# Fitting an antibody to an acidic, partly hydrophobic surface

The site on this DUF3630 family protein from Idiomarina mixes acidic loops with exposed aromatic and aliphatic side chains. A binder has to cover the nonpolar patches without burying carboxylates that lack a hydrogen bond or countercharge.

Target sequence: MEDNVITLKSTPPEADHELWVNELCERIGATIREKEWAADQFCWRLSINQRHWLLFYSEICDAVWLQALEEPEATVKALLVEHGYV

Starting antibody Fv: VH: QVQLVESGGGVVRPGRSLRLSCAASGFTLRDYSMNWVRQAPGKGLEWVAYIMAYPSMQYYRDSVKGRFTISRDDSKNTLYLQMNSLRTEDTAVYYCARWSTVVLADGYRYGVMAVWGLGTTVTVSS VL: DIVMTQSPLSLSVTPGEPASISCRSSQSLLRSYGYNRLDWYLQKPGHSPQLLIYLASNRYSGVPDRFSGSGSGTEYTLKISRVEAEDVGVYYCMQGLKLGLTFGQGTKLEIK

Computed backbone of the complex, before any changes:
Amino acid sequence: MEDNVITLKSTPPEADHELWVNELCERIGATIREKEWAADQFCWRLSINQRHWLLFYSEICDAVWLQALEEPEATVKALLVEHGYV
Amino acid sequence: QVQLVESGGGVVRPGRSLRLSCAASGFTLRDYSMNWVRQAPGKGLEWVAYIMAYPSMQYYRDSVKGRFTISRDDSKNTLYLQMNSLRTEDTAVYYCARWSTVVLADGYRYGVMAVWGLGTTVTVSS
Amino acid sequence: DIVMTQSPLSLSVTPGEPASISCRSSQSLLRSYGYNRLDWYLQKPGHSPQLLIYLASNRYSGVPDRFSGSGSGTEYTLKISRVEAEDVGVYYCMQGLKLGLTFGQGTKLEIK
Repeated sequence: MEDNVITLKSTPPEADHELWVNELCERIGATIREKEWAADQFCWRLSINQRHWLLFYSEICDAVWLQALEEPEATVKALLVEHGYV
Repeated sequence: QVQLVESGGGVVRPGRSLRLSCAASGFTLRDYSMNWVRQAPGKGLEWVAYIMAYPSMQYYRDSVKGRFTISRDDSKNTLYLQMNSLRTEDTAVYYCARWSTVVLADGYRYGVMAVWGLGTTVTVSS
Repeated sequence: DIVMTQSPLSLSVTPGEPASISCRSSQSLLRSYGYNRLDWYLQKPGHSPQLLIYLASNRYSGVPDRFSGSGSGTEYTLKISRVEAEDVGVYYCMQGLKLGLTFGQGTKLEIK
């Protein structure tokens, strides 16, 4: 299991995933730096407290997860819990 | 030149185990989500399992969940299906299939199963 | 699970004549950006499946233009404008909307 990966229990509605992602980012203090398609997934590169993260959304798996590219801060997970994402 | 070749099929009794291999060539397996799809004799296609390119999350059809494990070894460029507690209804030809990306004119990307292996036969009988 | 229902299950066609295969899903396959997540496969006798059509209407690379797909929501059609001997096999629709991927029962196409 990859300890730097946080799987969210909620996923975007079909029509509004860009709005949903913006709301998630506002709630966890993330800034979207780039977005791209990675394999069969959407991928957003985020900056959270000057640290790099990746947000992935797989339409076919109906799954959203965050990956810390550096040591994850407890603050991000605490905000995810507070807003019901995990 | 992209190719998938399955192996490891055979005849086994119910309750036994088999491990199927799917050797990939012409591409780097790590970069692609992969599937196992099976076809019972004289029947249609049935999806079995999926492994995500990154992170390596696994998904299974309900009837094999807890018995089958999809995995891969990127150093060997090989996908696996570990099949435990085999049942007669698991008798089938097993294919591995790669998700390939198609890009539409508007830039939209979609995953399709465009690369399939040759299949390996598993027979579970008393 | 999303149930995929094909009709007919068997089709016998004179060479040069058209063929039409229907596929119905138990729920809409329409997704964001207006794309229907319905793919068509052909399995020729003794071969692995091959992709023909993706997103309801797009021909995959190398697929002859006599194959066309249409439909939206819960109803989809694959058409072959003039059937050739090499088109013999079993045609499957598949929903690509979400895992538990599901296929239709298959439609066997034969030449009269």

All structures and binding outcomes here are computed, and none comes from measurement. Numbering runs sequentially along each chain. Binder residues carry VH or VL, and unprefixed residues belong to the target.

Initially, CDR-H2 covers Cys61 and Trp65, CDR-H3 and CDR-L3 meet Ile60, and VL Arg37 forms a salt bridge with Glu59. Each candidate makes one edit to the best design so far, the incumbent.

## The edge of the VH footprint

What does VH D31L, in CDR-H1, do to binding?

Result: Predicted binding is about the same, and the incumbent stays. The aspartate only grazes Ala39 and leucine finds no lasting partner, so this position probably contributes little.

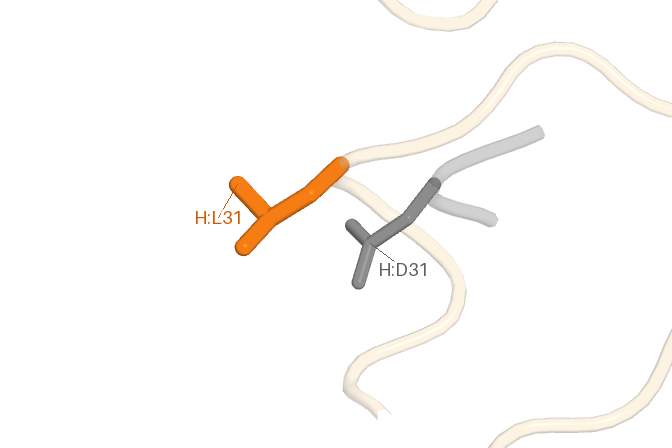
VH D31L, with the old side chain gray and the new orange; target residues, blue in other close-ups, are too distant to appear. Only one of the repeated predictions is pictured each time, with dashes for its possible hydrogen bonds; the discussion ignores those that don't recur across predictions.

How does VH P55I, in CDR-H2, compare?

Result: Modelled affinity is essentially unchanged, so proline stays. Isoleucine rests against Trp65 as proline does. Neighbouring VH Tyr54 gains contact with Ala38 but loses its hydrogen bonds to Gln41 and Gln67.

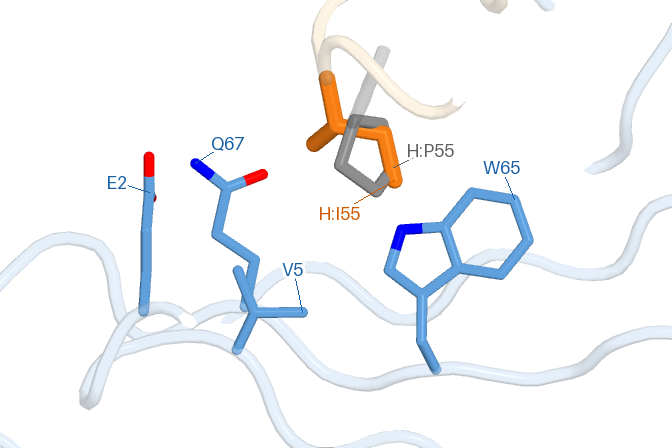
VH P55I beside Glu2, Val5, Trp65 and Gln67.

## The VL loops near Glu14 and Glu59

What follows from VL L97Y, in CDR-L3?

Result: This candidate is predicted to bind far more tightly and becomes the incumbent. Leucine merely brushes Glu59 and Ile60, whereas tyrosine lies against Glu14 and hydrogen bonds to it. Its reach and hydroxyl probably suit that carboxylate. Elsewhere, packing develops against Trp37, Ala39 and Phe42, although VL Arg31 lets go of Glu14 and Tyr57.

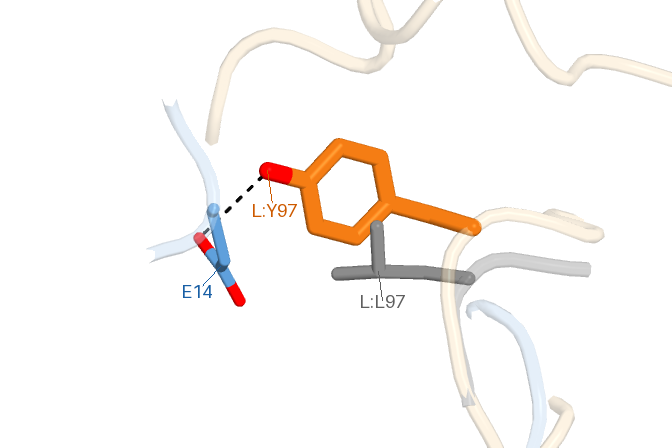
VL L97Y beside Glu14.

How does VL R31Y, in CDR-L1, fare?

Result: It is predicted to bind far more weakly and is discarded. Tyrosine touches Glu14 and Glu59 and hydrogen bonds to Tyr57, but lacks arginine's hydrogen bond to the Glu59 backbone. Losing that bond and a positive charge among acids plausibly outweighs the additions.

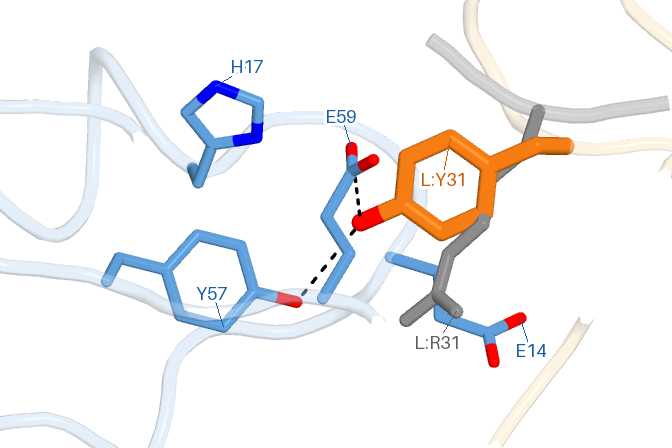
VL R31Y among Glu14, His17, Tyr57 and Glu59.

## The VH loops from Trp65 to Trp37

What happens with VH P55V?

Result: Much weaker binding is predicted, so proline remains. In this incumbent it touches both Val5 and Trp65, while valine keeps only Trp65, and VH Tyr108 loses Trp37. Proline's ring may supply both a close fit and a useful backbone restraint.

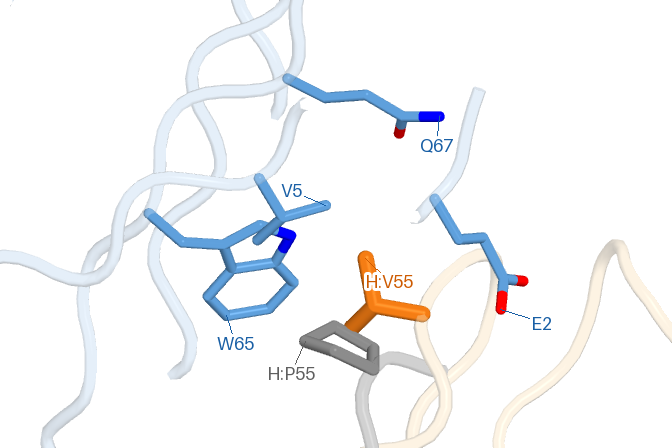
VH P55V near Glu2, Val5, Trp65 and Gln67.

What does adding a methyl group to CDR-H3 through VH G111A do?

Result: The candidate is predicted to bind more weakly and is dropped. Alanine presses against Asp40, which glycine scarcely reaches. VH Tyr50 gains a hydrogen bond to that acid, but VH Trp99 loses its own, suggesting that the methyl crowds a polar contact.

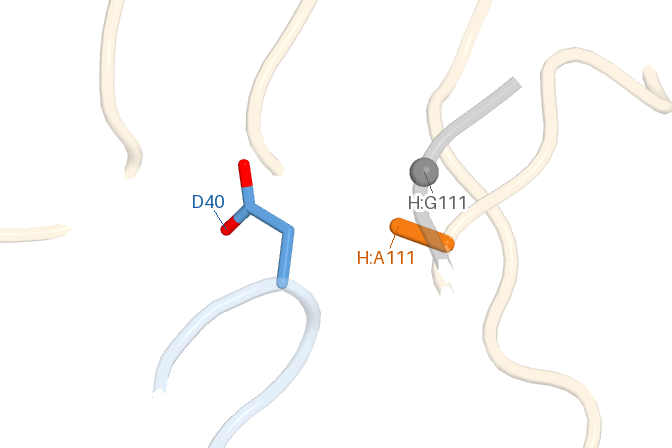
VH G111A beside Asp40.

How does VH R109K, which preserves the charge, compare?

Result: With lysine, the Fv is predicted to bind more weakly, and arginine stays. Contacts with Trp37 and Ala39 give way to Ala38, and VH Tyr108 loses its hydrogen bond to Glu59. Charge alone appears insufficient, perhaps because arginine's flat guanidinium fits better beside tryptophan.

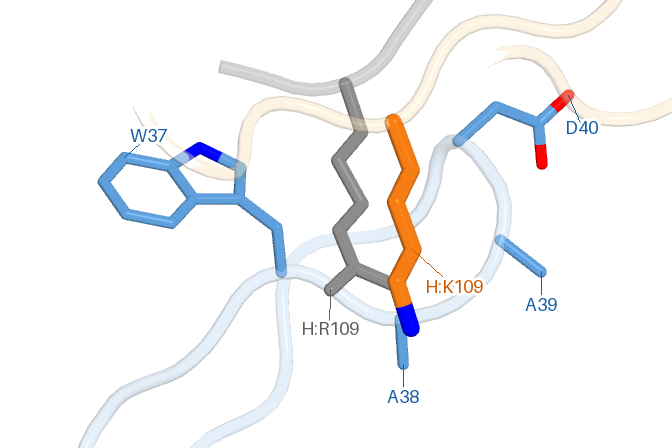
VH R109K with Trp37, Ala38, Ala39 and Asp40.

And what of the nonpolar edit VH R109V?

Result: Predicted binding is far weaker, leaving the incumbent in place. Valine touches Trp37, Asp40, Gln41 and Phe42, but VH Tyr108 comes away from Trp37. Both replacements give up Ala39 and disturb that tyrosine, so arginine may help organize the loop.

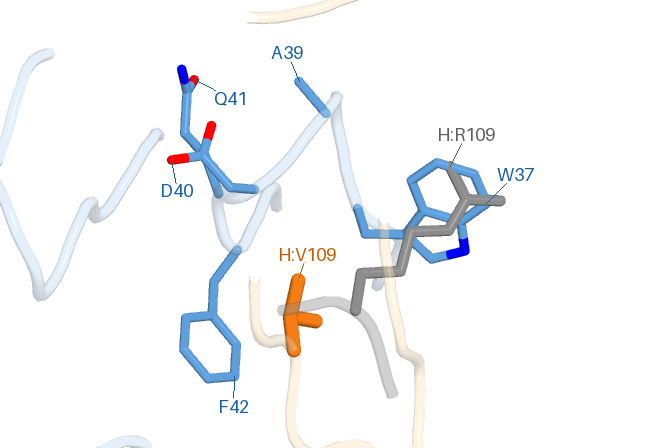
VH R109V amid Trp37, Ala39, Asp40, Gln41 and Phe42.

## CDR-H2 across Val5, Cys61 and Trp65

What is the effect of removing a hydroxyl with VH Y54F?

Result: The candidate is predicted to bind more tightly and takes over as the incumbent. Tyrosine contacts only Val5 at this stage, while phenylalanine also meets Glu2 and Gln67. With no hydroxyl to satisfy, the ring may settle more easily against the target.

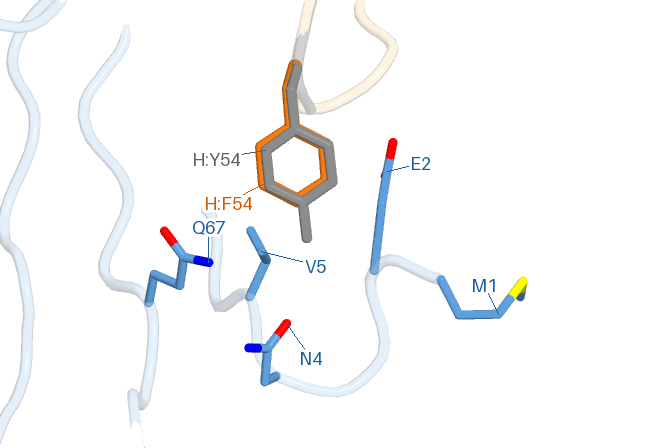
VH Y54F near Met1, Glu2, Asn4, Val5 and Gln67.

Next door, what does VH S56N change?

Result: Computed binding stays about level, and serine is retained. Its backbone hydrogen bond with Glu2 disappears and asparagine makes no persistent contact, so that bond seems dispensable.

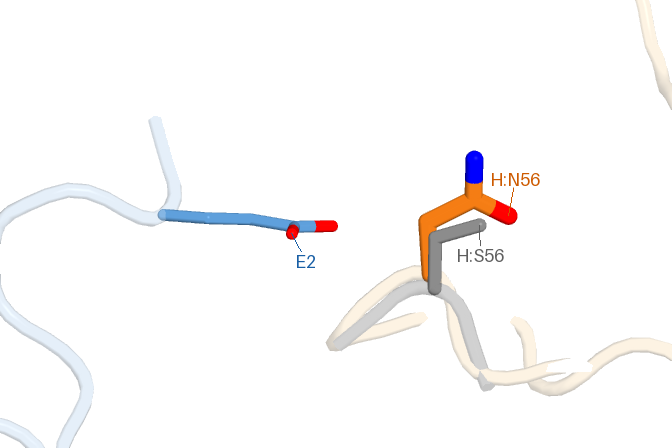
VH S56N beside Glu2.

How does VH F54V fare?

Result: It is predicted to bind more weakly, so phenylalanine stays. Valine loses Glu2, Val5 and Gln67 and only skims Gln41 and Trp65. The position apparently needs a ring's reach as well as nonpolar character.

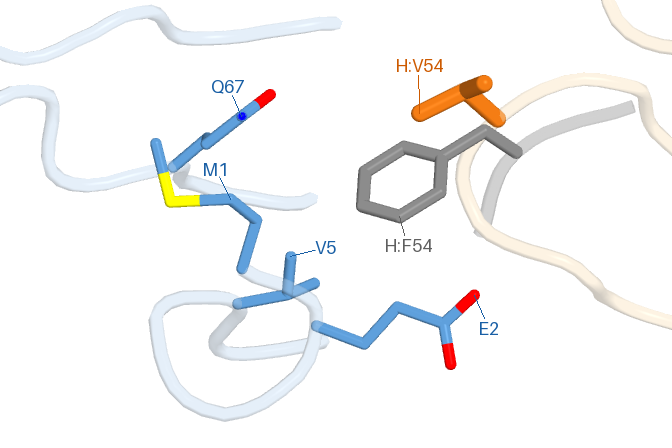
VH F54V with Met1, Glu2, Val5 and Gln67.

What comes of introducing a positive charge through VH P55R?

Result: This candidate is predicted to bind far more weakly and is set aside. Arginine keeps Val5 and Trp65 and adds a salt bridge to Glu2. However, the binder shifts on the target, VH Phe54 loses Glu2 and Val5, and VH Met57 loses Thr7. The disturbed packing probably costs more than the charge pair returns.

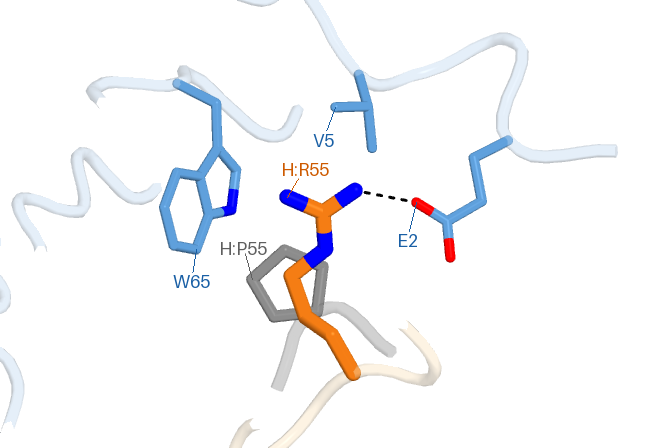
VH P55R near Glu2, Val5 and Trp65, with the old binder overlaid on the new pose.

Where does VH M52Y lead?

Result: Modelled affinity falls sharply, and methionine is kept. Tyrosine preserves the contacts with Cys61 and Trp65 and hydrogen bonds to Gln41, while VH Met57 loses Thr7. These changes do not readily explain so large a drop, though flexible methionine may fit better than a rigid ring.

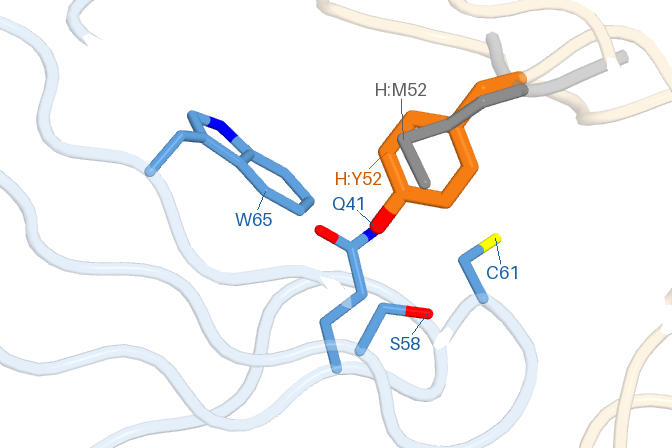
VH M52Y among Gln41, Ser58, Cys61 and Trp65.

What about the opposite exchange nearby, VH Y59M?

Result: The Fv is predicted to bind more weakly, and the edit is dropped. Tyrosine lies against Cys61, whereas methionine holds no steady contact. The broad ring probably covers this spot more reliably.

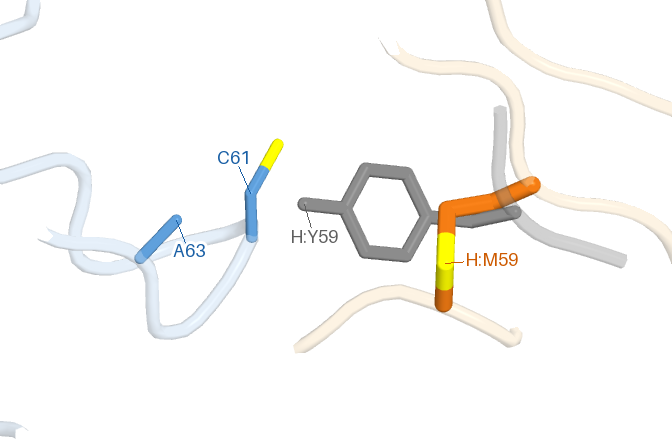
VH Y59M beside Cys61 and Ala63.

How does binding respond to VH Y50L?

Result: It is predicted to weaken greatly, so the incumbent stands. Leucine hardly reaches Cys61, on which tyrosine rests, and the hydrogen bond from VH Trp99 to Asp40 disappears. The ring may both cover the target and support neighbouring side chains.

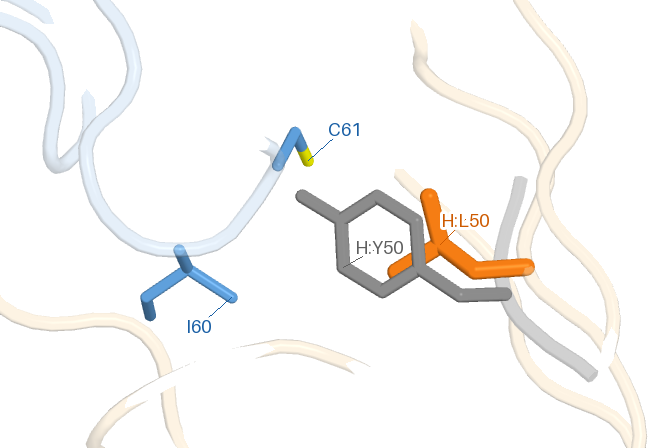
VH Y50L beside Ile60 and Cys61.

## Packing around the target's tryptophans

What does VH Y108M do in CDR-H3?

Result: This candidate is predicted to bind more weakly and is not adopted. Tyrosine leans on Trp37 and hydrogen bonds to Glu59, while methionine only grazes Trp37 and Ala39. VH Arg109 also loses its packing, and new polar contacts to Glu2 and Asp40 apparently fail to compensate.

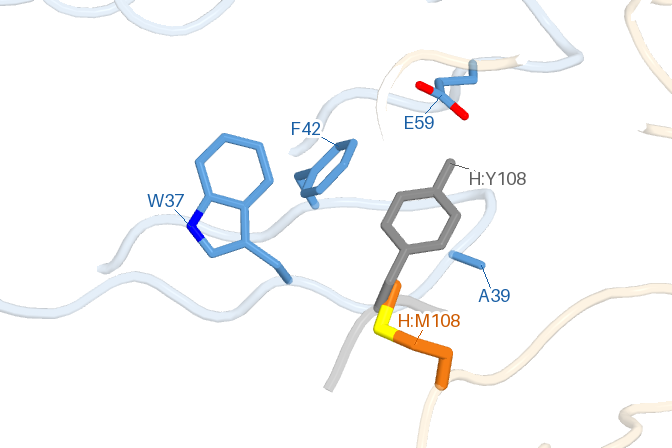
VH Y108M with Trp37, Ala39, Phe42 and Glu59.

How does VH P55I behave in the present incumbent?

Result: Now it is predicted to bind far more weakly, and proline stays. Isoleucine keeps Trp65 but loses Val5, while VH Phe54 loses Glu2 and Val5 and VH Met57 loses Thr7. The starting design has none of these lost contacts, which may explain why the same edit is neutral there.

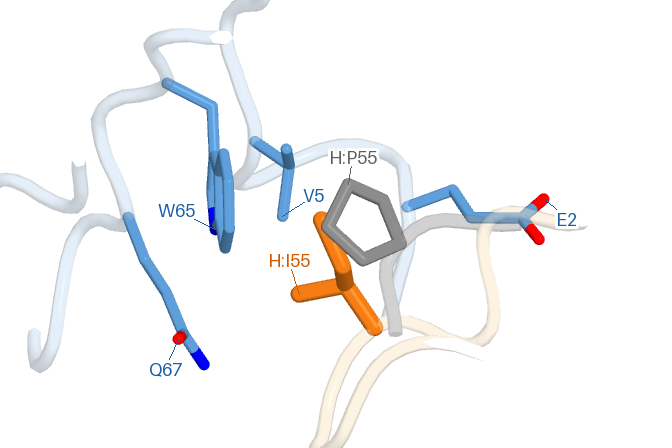
VH P55I beside Glu2, Val5, Trp65 and Gln67.

## The interface as a whole

The best design carries VL L97Y and VH Y54F. It is predicted to bind far more tightly than the start, with a confidently modelled interface.

Its sequence: VH: QVQLVESGGGVVRPGRSLRLSCAASGFTLRDYSMNWVRQAPGKGLEWVAYIMAFPSMQYYRDSVKGRFTISRDDSKNTLYLQMNSLRTEDTAVYYCARWSTVVLADGYRYGVMAVWGLGTTVTVSS VL: DIVMTQSPLSLSVTPGEPASISCRSSQSLLRSYGYNRLDWYLQKPGHSPQLLIYLASNRYSGVPDRFSGSGSGTEYTLKISRVEAEDVGVYYCMQGYKLGLTFGQGTKLEIK

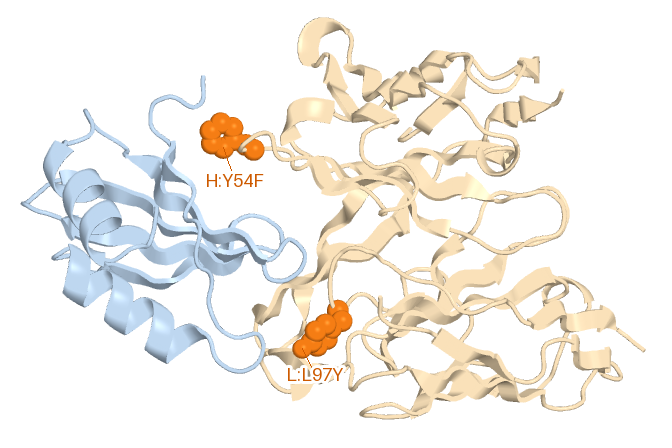
The whole complex, with the target pale blue, the binder pale orange, and VL Tyr97 and VH Phe54 as orange spheres.

Near the target's acids, the predictions favor hydrogen bond donors and positive charge: VL Tyr97 at Glu14, VH Trp99 at Asp40, and VL Arg31, VL Arg37 and VH Tyr108 at Glu59. Against Trp37, they favor the flat groups of VH Tyr108 and VH Arg109.

Across the nonpolar patch, they favor a plain aromatic ring at VH Phe54, rigid VH Pro55 against Val5 and Trp65, and flexible VH Met52 joining the rings of VH Tyr50 and VH Tyr59 around Cys61. VL Leu99 adds packing and a backbone hydrogen bond at Ile60, though no edit tests it.

The predictions argue against shrinking those rings, enlarging VH Gly111, or replacing VH Met52, VH Pro55, VH Arg109 or VL Arg31. A new hydrogen bond or salt bridge appears to be a poor trade when it disturbs the surrounding packing.